# Editing a small binder for a plant carbonic anhydrase

The target is a carbonic anhydrase from the Brassicaceae, possibly one domain of it: MVVSSISRKKPSLYNALAKSQNPKFLVFACSDSRVSPSHILNFQPGEAFEIRNIANMVPLFDKTQHSGAGAAMEYPITKLNVENILVIGHSRCGGIKALMSIEDDAAPNKSVFIENWVKIGTSAKNKIKEEFKDLSFEEQCTHCEKEAVNVTLGNLLSYPFVRERVEKGKLALRGAHYDFVDGTFELWELDVKTTPAFAFS

The starting design is a 78-residue minibinder: MIRRRLRRLLRRYRDDPRFQSFLDLVEFLYDRYRERRGLENEDDSVLLIAKKGNRFRAIIGPASTAEIIERRLRRDRR

Modelled complex:
Amino acid sequence: MVVSSISRKKPSLYNALAKSQNPKFLVFACSDSRVSPSHILNFQPGEAFEIRNIANMVPLFDKTQHSGAGAAMEYPITKLNVENILVIGHSRCGGIKALMSIEDDAAPNKSVFIENWVKIGTSAKNKIKEEFKDLSFEEQCTHCEKEAVNVTLGNLLSYPFVRERVEKGKLALRGAHYDFVDGTFELWELDVKTTPAFAFS
Amino acid sequence: MIRRRLRRLLRRYRDDPRFQSFLDLVEFLYDRYRERRGLENEDDSVLLIAKKGNRFRAIIGPASTAEIIERRLRRDRR
Repeated sequence: MVVSSISRKKPSLYNALAKSQNPKFLVFACSDSRVSPSHILNFQPGEAFEIRNIANMVPLFDKTQHSGAGAAMEYPITKLNVENILVIGHSRCGGIKALMSIEDDAAPNKSVFIENWVKIGTSAKNKIKEEFKDLSFEEQCTHCEKEAVNVTLGNLLSYPFVRERVEKGKLALRGAHYDFVDGTFELWELDVKTTPAFAFS
Repeated sequence: MIRRRLRRLLRRYRDDPRFQSFLDLVEFLYDRYRERRGLENEDDSVLLIAKKGNRFRAIIGPASTAEIIERRLRRDRR
């Protein structure tokens, strides 16, 4: 009963959206209930195409694997022509904590999907464990949250339709980290010199 | 001192399309962040921009975190 009145409060916006959508952003964010991109950044309907998963990760391009992830990326990039990809990591990320907790020589674990998924970020884990060996586990996780975003950004460049548009200046990739404890939002560019995807074209 | 550094950054990269693209995004996100804060809290917000190596970086947060944000940018600026 009350639901029908919501769309009438913004009739011009939804009339236009019913005809088409033209988002400028493709946003990867964690599925964590505390970090909805539309809430933390106040995106309005139609502004951002959102993909949410555990720890905001993207696997390397692999056309032999069917994937909802591949289609979810291809559509906004090639059909909607988004101008920005924003990968948003966050504080207290359970998926990054799980990644950082995996033992190097551990036997296959008991989780069906989670461990194999977060292992996409293994190079971030290894870098943080080496570079910040003296920090507490919690501090290492915070660094890994940001470095795993960089892994995702590099993996995005393994997708031909992403790389082509970045090279033509039509698509920009950005990393980010939201700390929901203190409310800070950090944004950064790729470091092109250290991004593996540009080194292995 | 800090204002001089920020003004120098803006002047040096004003005509750089990469910097302009980054700055446009930061300003958009900052405005949306501030709007959200105004809906939930009547808090002031702060935006700081810096360059680390070959990449631009920005941090947005409540004004109460300004010292923490400036420390993060100083530590990373090499």

The binder's second helix lies across a hydrophobic patch formed by the target's Phe25, Leu41, Phe43 and Leu187. Its second strand pairs, backbone to backbone, with the target strand running from Phe185 to Glu189. Its third helix sits near the target's Asp182 and Thr184.

All structures and outcomes here come from a prediction model, and real binding may differ. Each variant edits the best design so far, and its edits are carried forward only if it improves on that design.

## Arg36 to Gln, Thr65 to Lys

Arg36, on the second helix, hydrogen-bonds to the backbone of the target's His39 and Ile40. Thr65, in a loop, touches the target's Thr184. What follows when one positive charge goes and another arrives?

The variant is predicted to strengthen binding and becomes the best design so far. Gln36 still hydrogen-bonds to the target's His39, and Lys65 reaches a salt bridge with the target's Asp182. That charge pair may help, though either edit could be responsible.

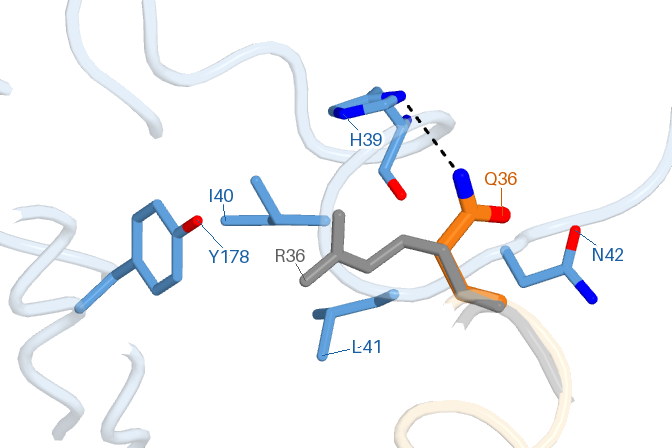
Arg36 to Gln near the target's His39, Ile40 and Asn42, with the old side chain gray, the new one orange and target residues blue. In every panel, a dashed line is a polar contact in that particular model; the text goes by what most predictions agree on, which may be fewer bonds.

## Leu25 to Val, Tyr33 to Phe, Asn54 to Gly, Leu73 to Ile

Leu25 touches the target's Phe25, Arg174 and Leu187, while Tyr33 hydrogen-bonds to the backbone of the target's Gly183. Asn54 and Leu73 make little or no contact. How does this mostly trimmer set fare?

Binding is more likely, by the model, and all four edits are kept. Val25 retains only the target's Phe25, but Phe33 settles among the target's Leu41, Tyr178, Gly183, Thr184 and Phe185. Losing the hydroxyl may let the ring enter this largely nonpolar pocket.

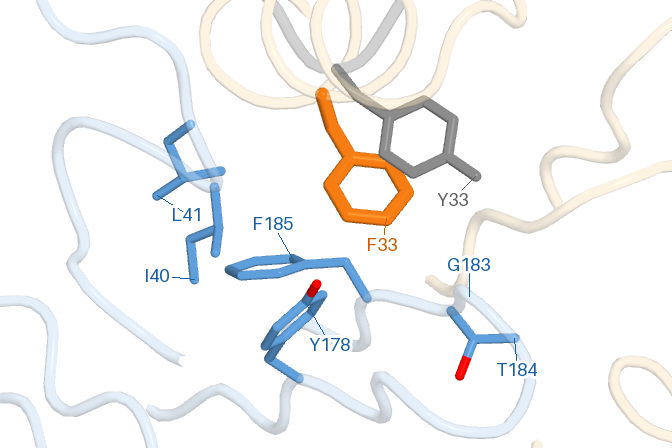
Tyr33 to Phe among the target's Leu41, Tyr178 and Phe185.

## Ser21 to Gln, Ile59 to Lys, Gly61 to Thr

Ser21 hydrogen-bonds to the target's Arg174. On the binder's strand, Ile59 rests against the target's Glu186 and Gly61 grazes the target's Gly183. What do larger polar side chains do here?

They are predicted to weaken binding. Gln21 loses the hydrogen bond, and Lys59 lies along the target's Glu186 without forming a salt bridge. The binder's Ile69 and Arg72 also lose contacts, so the cost may be spread out.

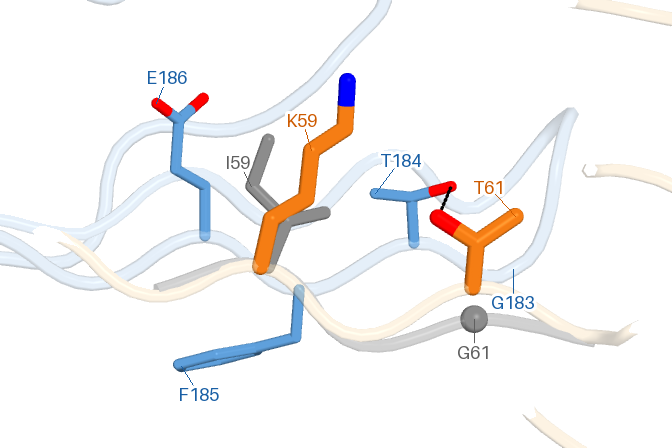
Ile59 to Lys and Gly61 to Thr beside the target's Thr184 and Glu186.

## Arg55 to Lys, Ile60 to Leu

Arg55 touches the target's Trp188 and Glu189. Ile60 meets the target's Phe185 through both backbone and side chain. Do close chemical relatives behave differently?

The pair is predicted to be harmless, with no gain. Lys55 keeps the same neighbours. Leu60 loses the side-chain contact but preserves the backbone pairing, which probably matters more.

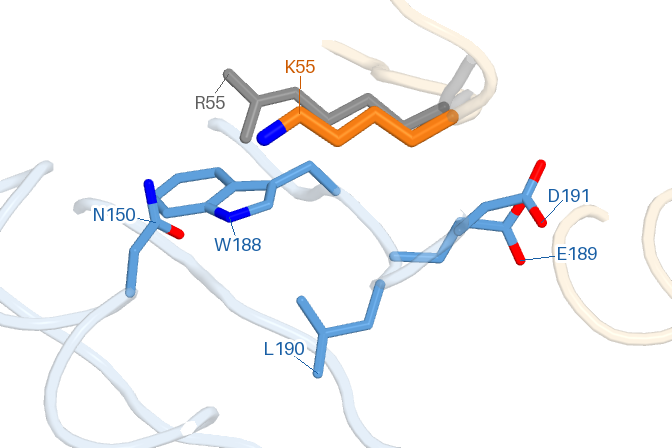
Arg55 to Lys near the target's Trp188 and Glu189.

## Arg18 to Val, Phe22 to Glu, Phe28 to His, Arg57 to Leu

Arg18 and Arg57 form salt bridges with the target's Glu189 and Glu186, respectively. Phe22 covers the target's Leu187 and Trp188, and Phe28 its Lys24, Phe25 and Phe43. How does the interface take this reshuffle?

The model makes binding much less likely. Both salt bridges vanish, and His28 hardly reaches the target. Glu22 pairs with the target's Arg174 but also sits near its like-charged Glu189. One new charge pair apparently cannot repay so much lost contact.

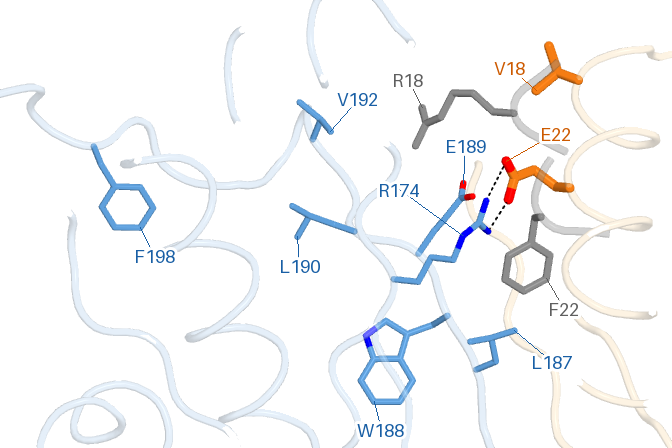
Phe22 to Glu and Arg18 to Val near the target's Arg174, Leu187 and Glu189.

## Phe28 to Gln, Phe56 to Tyr, Ile60 to Val, Arg72 to Pro

Phe28 lies on the hydrophobic patch, and Phe56 and Ile60 pair with the target strand. Arg72, on the third helix, bridges to the target's Asp179 and Asp182. What is the combined effect?

It is predicted to be very harmful. Tyr56 and Val60 preserve the strand pairing, but Gln28 only brushes the target's Phe25, and Pro72 loses contact entirely. These two are the likelier culprits, especially as proline disrupts helices.

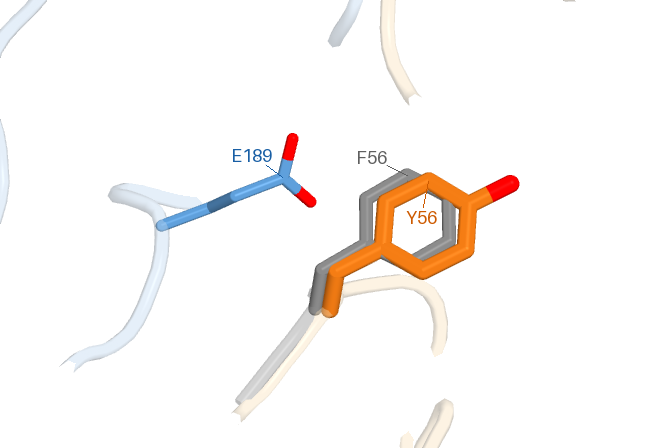
Phe56 to Tyr beside the target's Glu189.

## Arg32 to Tyr, Lys65 to Tyr

Arg32 forms a salt bridge with the target's Glu47, and Lys65 with its Asp182. How do aromatic rings compare with these charges?

They are predicted to weaken binding sharply. Tyr32 spreads over the target's Leu41, Asn42 and Phe43 and hydrogen-bonds to its Glu47, while Tyr65 leans on its Asp182. Contact is plentiful, but both salt bridges are gone, and the binder's Leu29 and Tyr30 lose contacts. The rings may be too bulky.

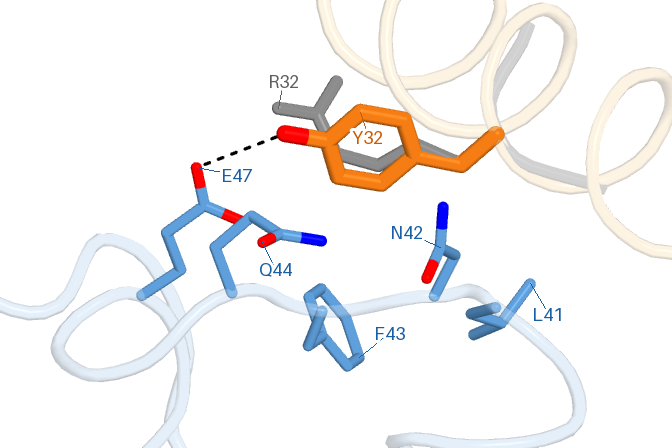
Arg32 to Tyr near the target's Asn42, Phe43 and Glu47.

## Gln20 to Val, Arg37 to His, Ala66 to Arg

Arg37, late in the second helix, hydrogen-bonds to the target's Tyr178. Gln20 and Ala66 have no lasting target contact. Do changes at the margins matter?

These are predicted to be helpful and are carried forward. His37 keeps the hydrogen bond and adds contact with the target's Ile40, perhaps because a compact ring fits there. Val20 and Arg66 stay off the target, but the binder shifts position, so they could act indirectly.

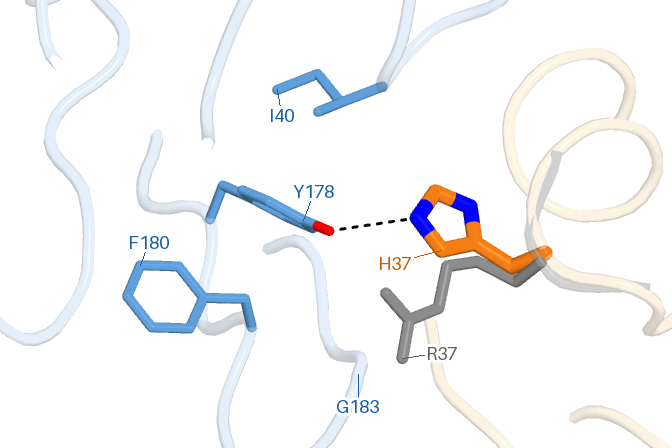
Arg37 to His near the target's Ile40 and Tyr178.

## Asp24 to Glu, Asp43 to Glu, Ile68 to Glu

The binder's Asp24 and Asp43 stay clear of the target, and Ile68 just grazes the target's Asp182. What do three glutamates do?

Predicted binding is about unchanged. Glu68 brings like charge near the target's Asp182, and the binder's Arg72 switches its salt bridging to the target's Glu186. This edge seems able to rearrange.

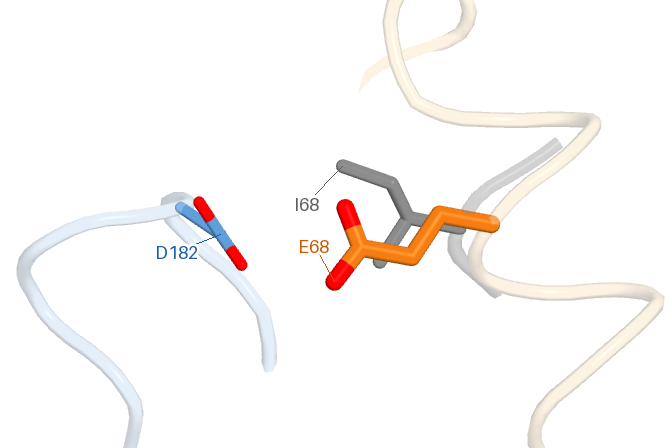
Ile68 to Glu beside the target's Asp182.

## Arg32 to Met, Arg57 to Tyr

Arg32 engages the target's Asn42 and Glu47, and Arg57 its Glu186 and Trp188, each forming a salt bridge. How much rides on those charges?

Little, it seems: the edits are predicted to be harmless. Met32 lies against the target's Leu41, Asn42 and Phe43, and Tyr57 hydrogen-bonds to its Glu186, which may compensate. Losing Arg32's charge is therefore unlikely to explain the earlier double-tyrosine result alone.

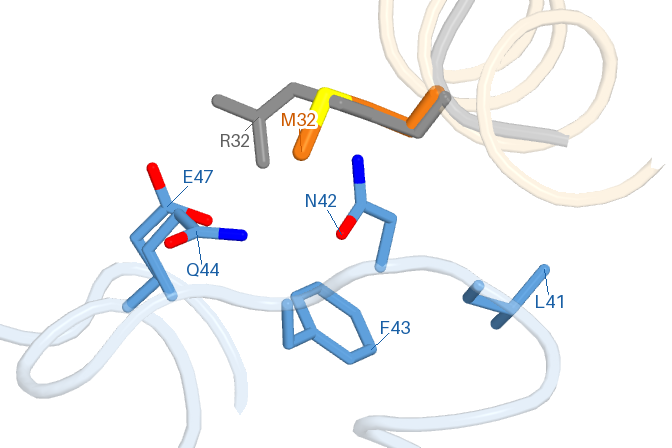
Arg32 to Met near the target's Leu41, Asn42 and Phe43.

## Arg18 to Met, Phe28 to Tyr, Leu29 to Ile, Lys65 to Arg

Arg18 and Lys65 pair with the target's Glu189 and Asp182. Phe28 and Leu29 both touch the target's Phe43, and Leu29 also its Leu41, Phe185 and Leu187. How do these mostly conservative swaps fare?

The variant is less likely to bind, by the model. Arg65 keeps its salt bridge, but Met18 cannot form one. Tyr28 hydrogen-bonds to the target's Glu47, yet both it and Ile29 leave the target's Phe43. The patch may be sensitive to exact shape.

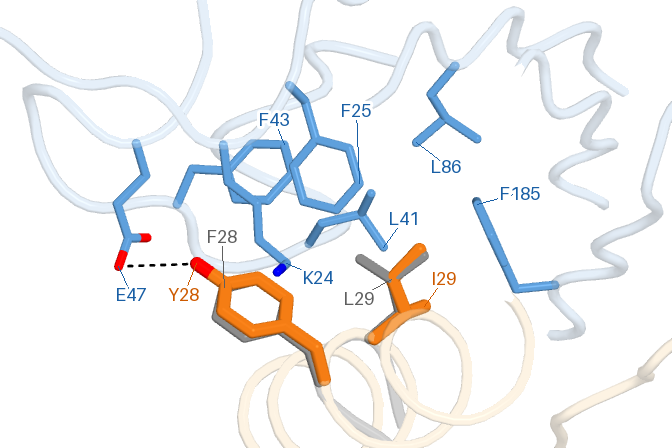
Leu29 to Ile and Phe28 to Tyr near the target's Phe25, Phe43 and Glu47.

## Phe22 to Leu, Ile68 to Leu

Phe22 spans the target's Leu187, Trp188 and Glu189, while Ile68 skims its Asp182. Does it matter which hydrophobic side chain sits at each spot?

A large drop in binding is predicted. Leu22 reaches only the target's Leu187, and Leu68 rests against its Asp182. Since position 68 tolerated glutamate, losing the broad ring at 22 is the likelier cause.

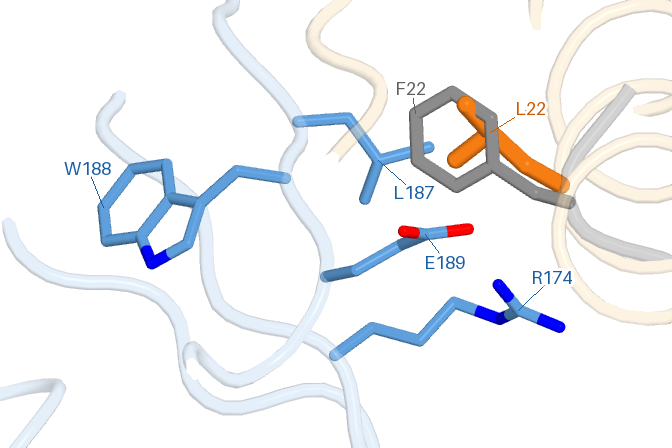
Phe22 to Leu near the target's Leu187, Trp188 and Glu189.

## Leu29 to Lys, Phe33 to Leu

Leu29 sits in the middle of the hydrophobic patch. One turn along, Phe33 touches the target's Tyr178 and Gly183 to Phe185. What happens when both change?

The edits are predicted to be severely harmful. Lys29 loses the target's Phe185 and Leu187, and Leu33 retains only its Phe185. A charge among nonpolar residues and an underfilled pocket probably both cost something.

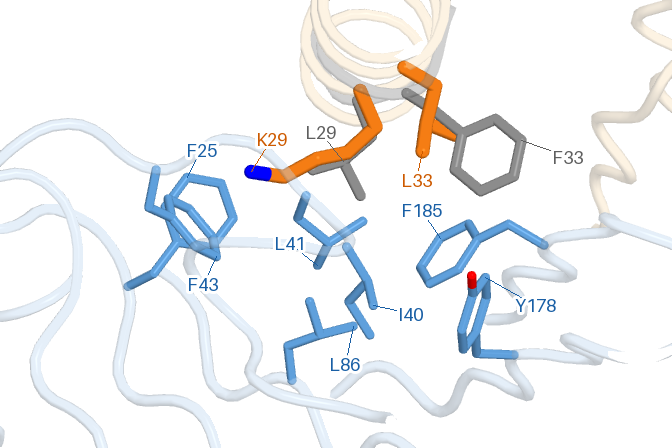
Leu29 to Lys and Phe33 to Leu near the target's Leu41, Phe43 and Phe185.

## Glu35 to Tyr, His37 to Gly, Ile59 to Val, Arg75 to Lys

Glu35 and His37 hydrogen-bond to the target's Asn42 and Tyr178, respectively. Ile59 touches the target's Glu186, and Arg75 makes only faint contact. Which way does this set move binding?

It is predicted to weaken it. Val59 keeps its contact, but Tyr35, Gly37 and Lys75 make none, and the binder shifts. The lost hydrogen bonds may have steadied the end of the helix.

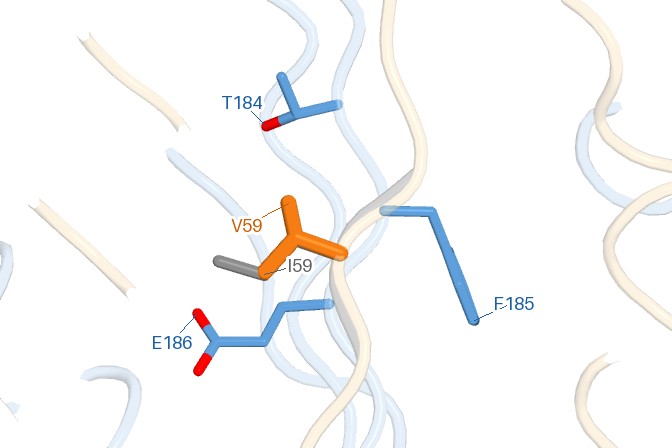
Ile59 to Val beside the target's Thr184, Phe185 and Glu186.

## Arg57 to Pro, Ala58 to Lys

Arg57 bridges to the target's Glu186, and Ala58 pairs its backbone with the target's Leu187. What comes of moving the charge one step along the strand?

Binding becomes far less likely, by the model. Lys58 takes over the salt bridge, but the backbone pairing at 58 disappears and the binder moves. Tyrosine was tolerated at 57, so the trouble may be proline distorting the strand, or lysine crowding alanine's place.

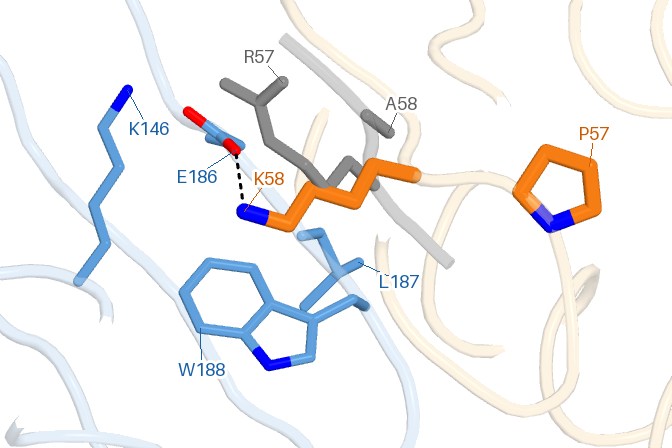
Ala58 to Lys and Arg57 to Pro near the target's Glu186 and Trp188, with the old binder laid onto the new pose.

## Ile49 to Val, Asp76 to Phe

Neither Ile49, on the first strand, nor Asp76, on the third helix, steadily touches the target. Does changing them register?

Predicted binding stays about level. Neither new side chain reaches the target, which probably explains it.

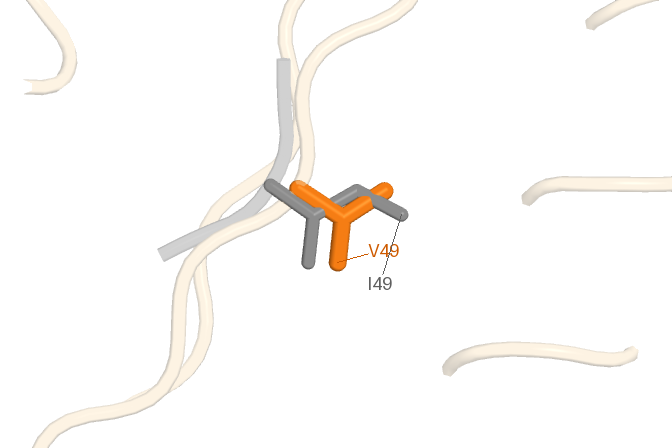
Ile49 to Val, with no target residue close enough to be drawn.

## Arg55 to Asp, Asp76 to Phe

Arg55 now only brushes the target's Glu189 and Leu190, and Asp76 remains out of contact. What does a charge reversal do alongside the same phenylalanine?

The variant is predicted to strengthen binding, and both edits are kept. Asp55 nestles against the target's Leu190 and hydrogen-bonds to the backbone of its Asp191, plausibly extending the grip along the strand. Phe76 still touches nothing and brought no gain in the previous variant, so Asp55 probably deserves the credit.

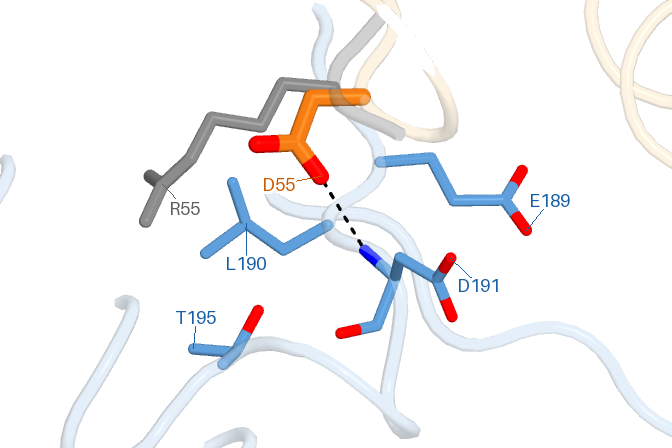
Arg55 to Asp near the target's Leu190 and Asp191.

## Arg18 to His, Phe28 to Arg, His37 to Ser

Along the second helix, Arg18 pairs with the target's Glu189, Phe28 covers its Phe25 and Phe43, and His37 meets its Ile40 and Tyr178. How do these polar replacements compare?

They are predicted to be harmful. His18 and Arg28 hardly reach the target, Ser37 loses contact, and the binder's Leu29 gives up part of the patch. Any of these losses could contribute.

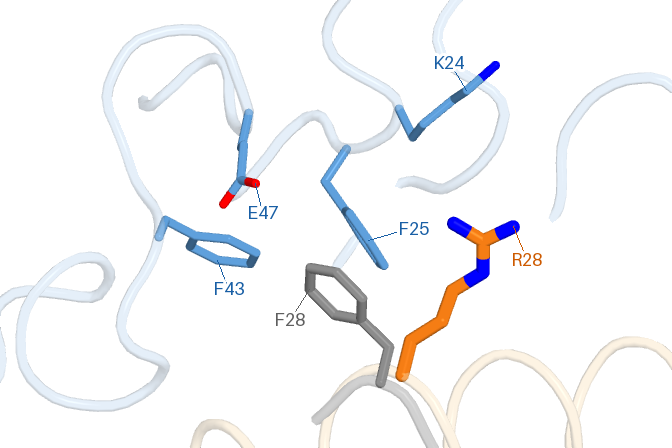
Phe28 to Arg near the target's Lys24, Phe25 and Phe43.

## The resulting design

The best design overall is the variant that introduced Asp55 with Phe76: MIRRRLRRLLRRYRDDPRFVSFLDVVEFLYDRFREQHGLENEDDSVLLIAKKGGDFRAIIGPASKREIIERRIRRFRR

The model places its interface confidently and rates it far more likely to bind than the starting design.

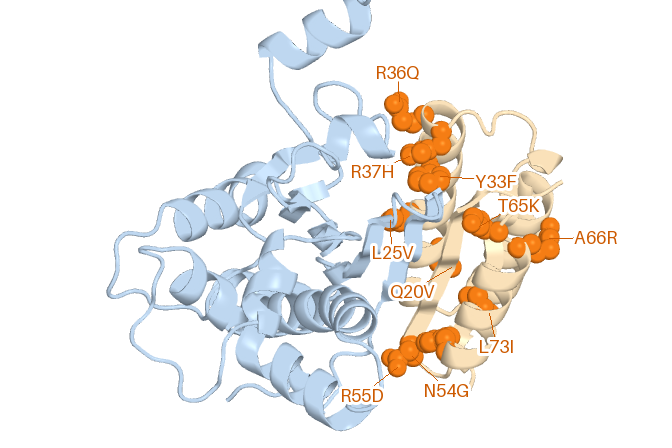
The final complex, with the target pale blue, the binder pale orange and side chains that differ from the start as orange spheres.

## What this target wants

The predictions favor a hydrophobic face on the binder's second helix: phenylalanine at 22, 28 and 33, and leucine at 29. These cover the target's Phe25, Leu41, Phe43, Phe185 and Leu187. Every variant that replaced one of these side chains fared worse, though always with other edits present.

They also favor unbroken backbone pairing from binder positions 56, 58 and 60, with a short hydrogen-bond acceptor, aspartate, at 55. Around the rim, the favored design uses Arg18, Lys65 and Arg72 against the target's acidic residues, with Ser21, Glu35, Gln36 and His37 supplying hydrogen bonds. The charges at 32 and 57 appear replaceable when other contacts compensate.

The predictions argue against charged or smaller side chains in place of those phenylalanines and leucine, against tyrosines at 32 and 65 together, and against proline in the pairing strand or third helix.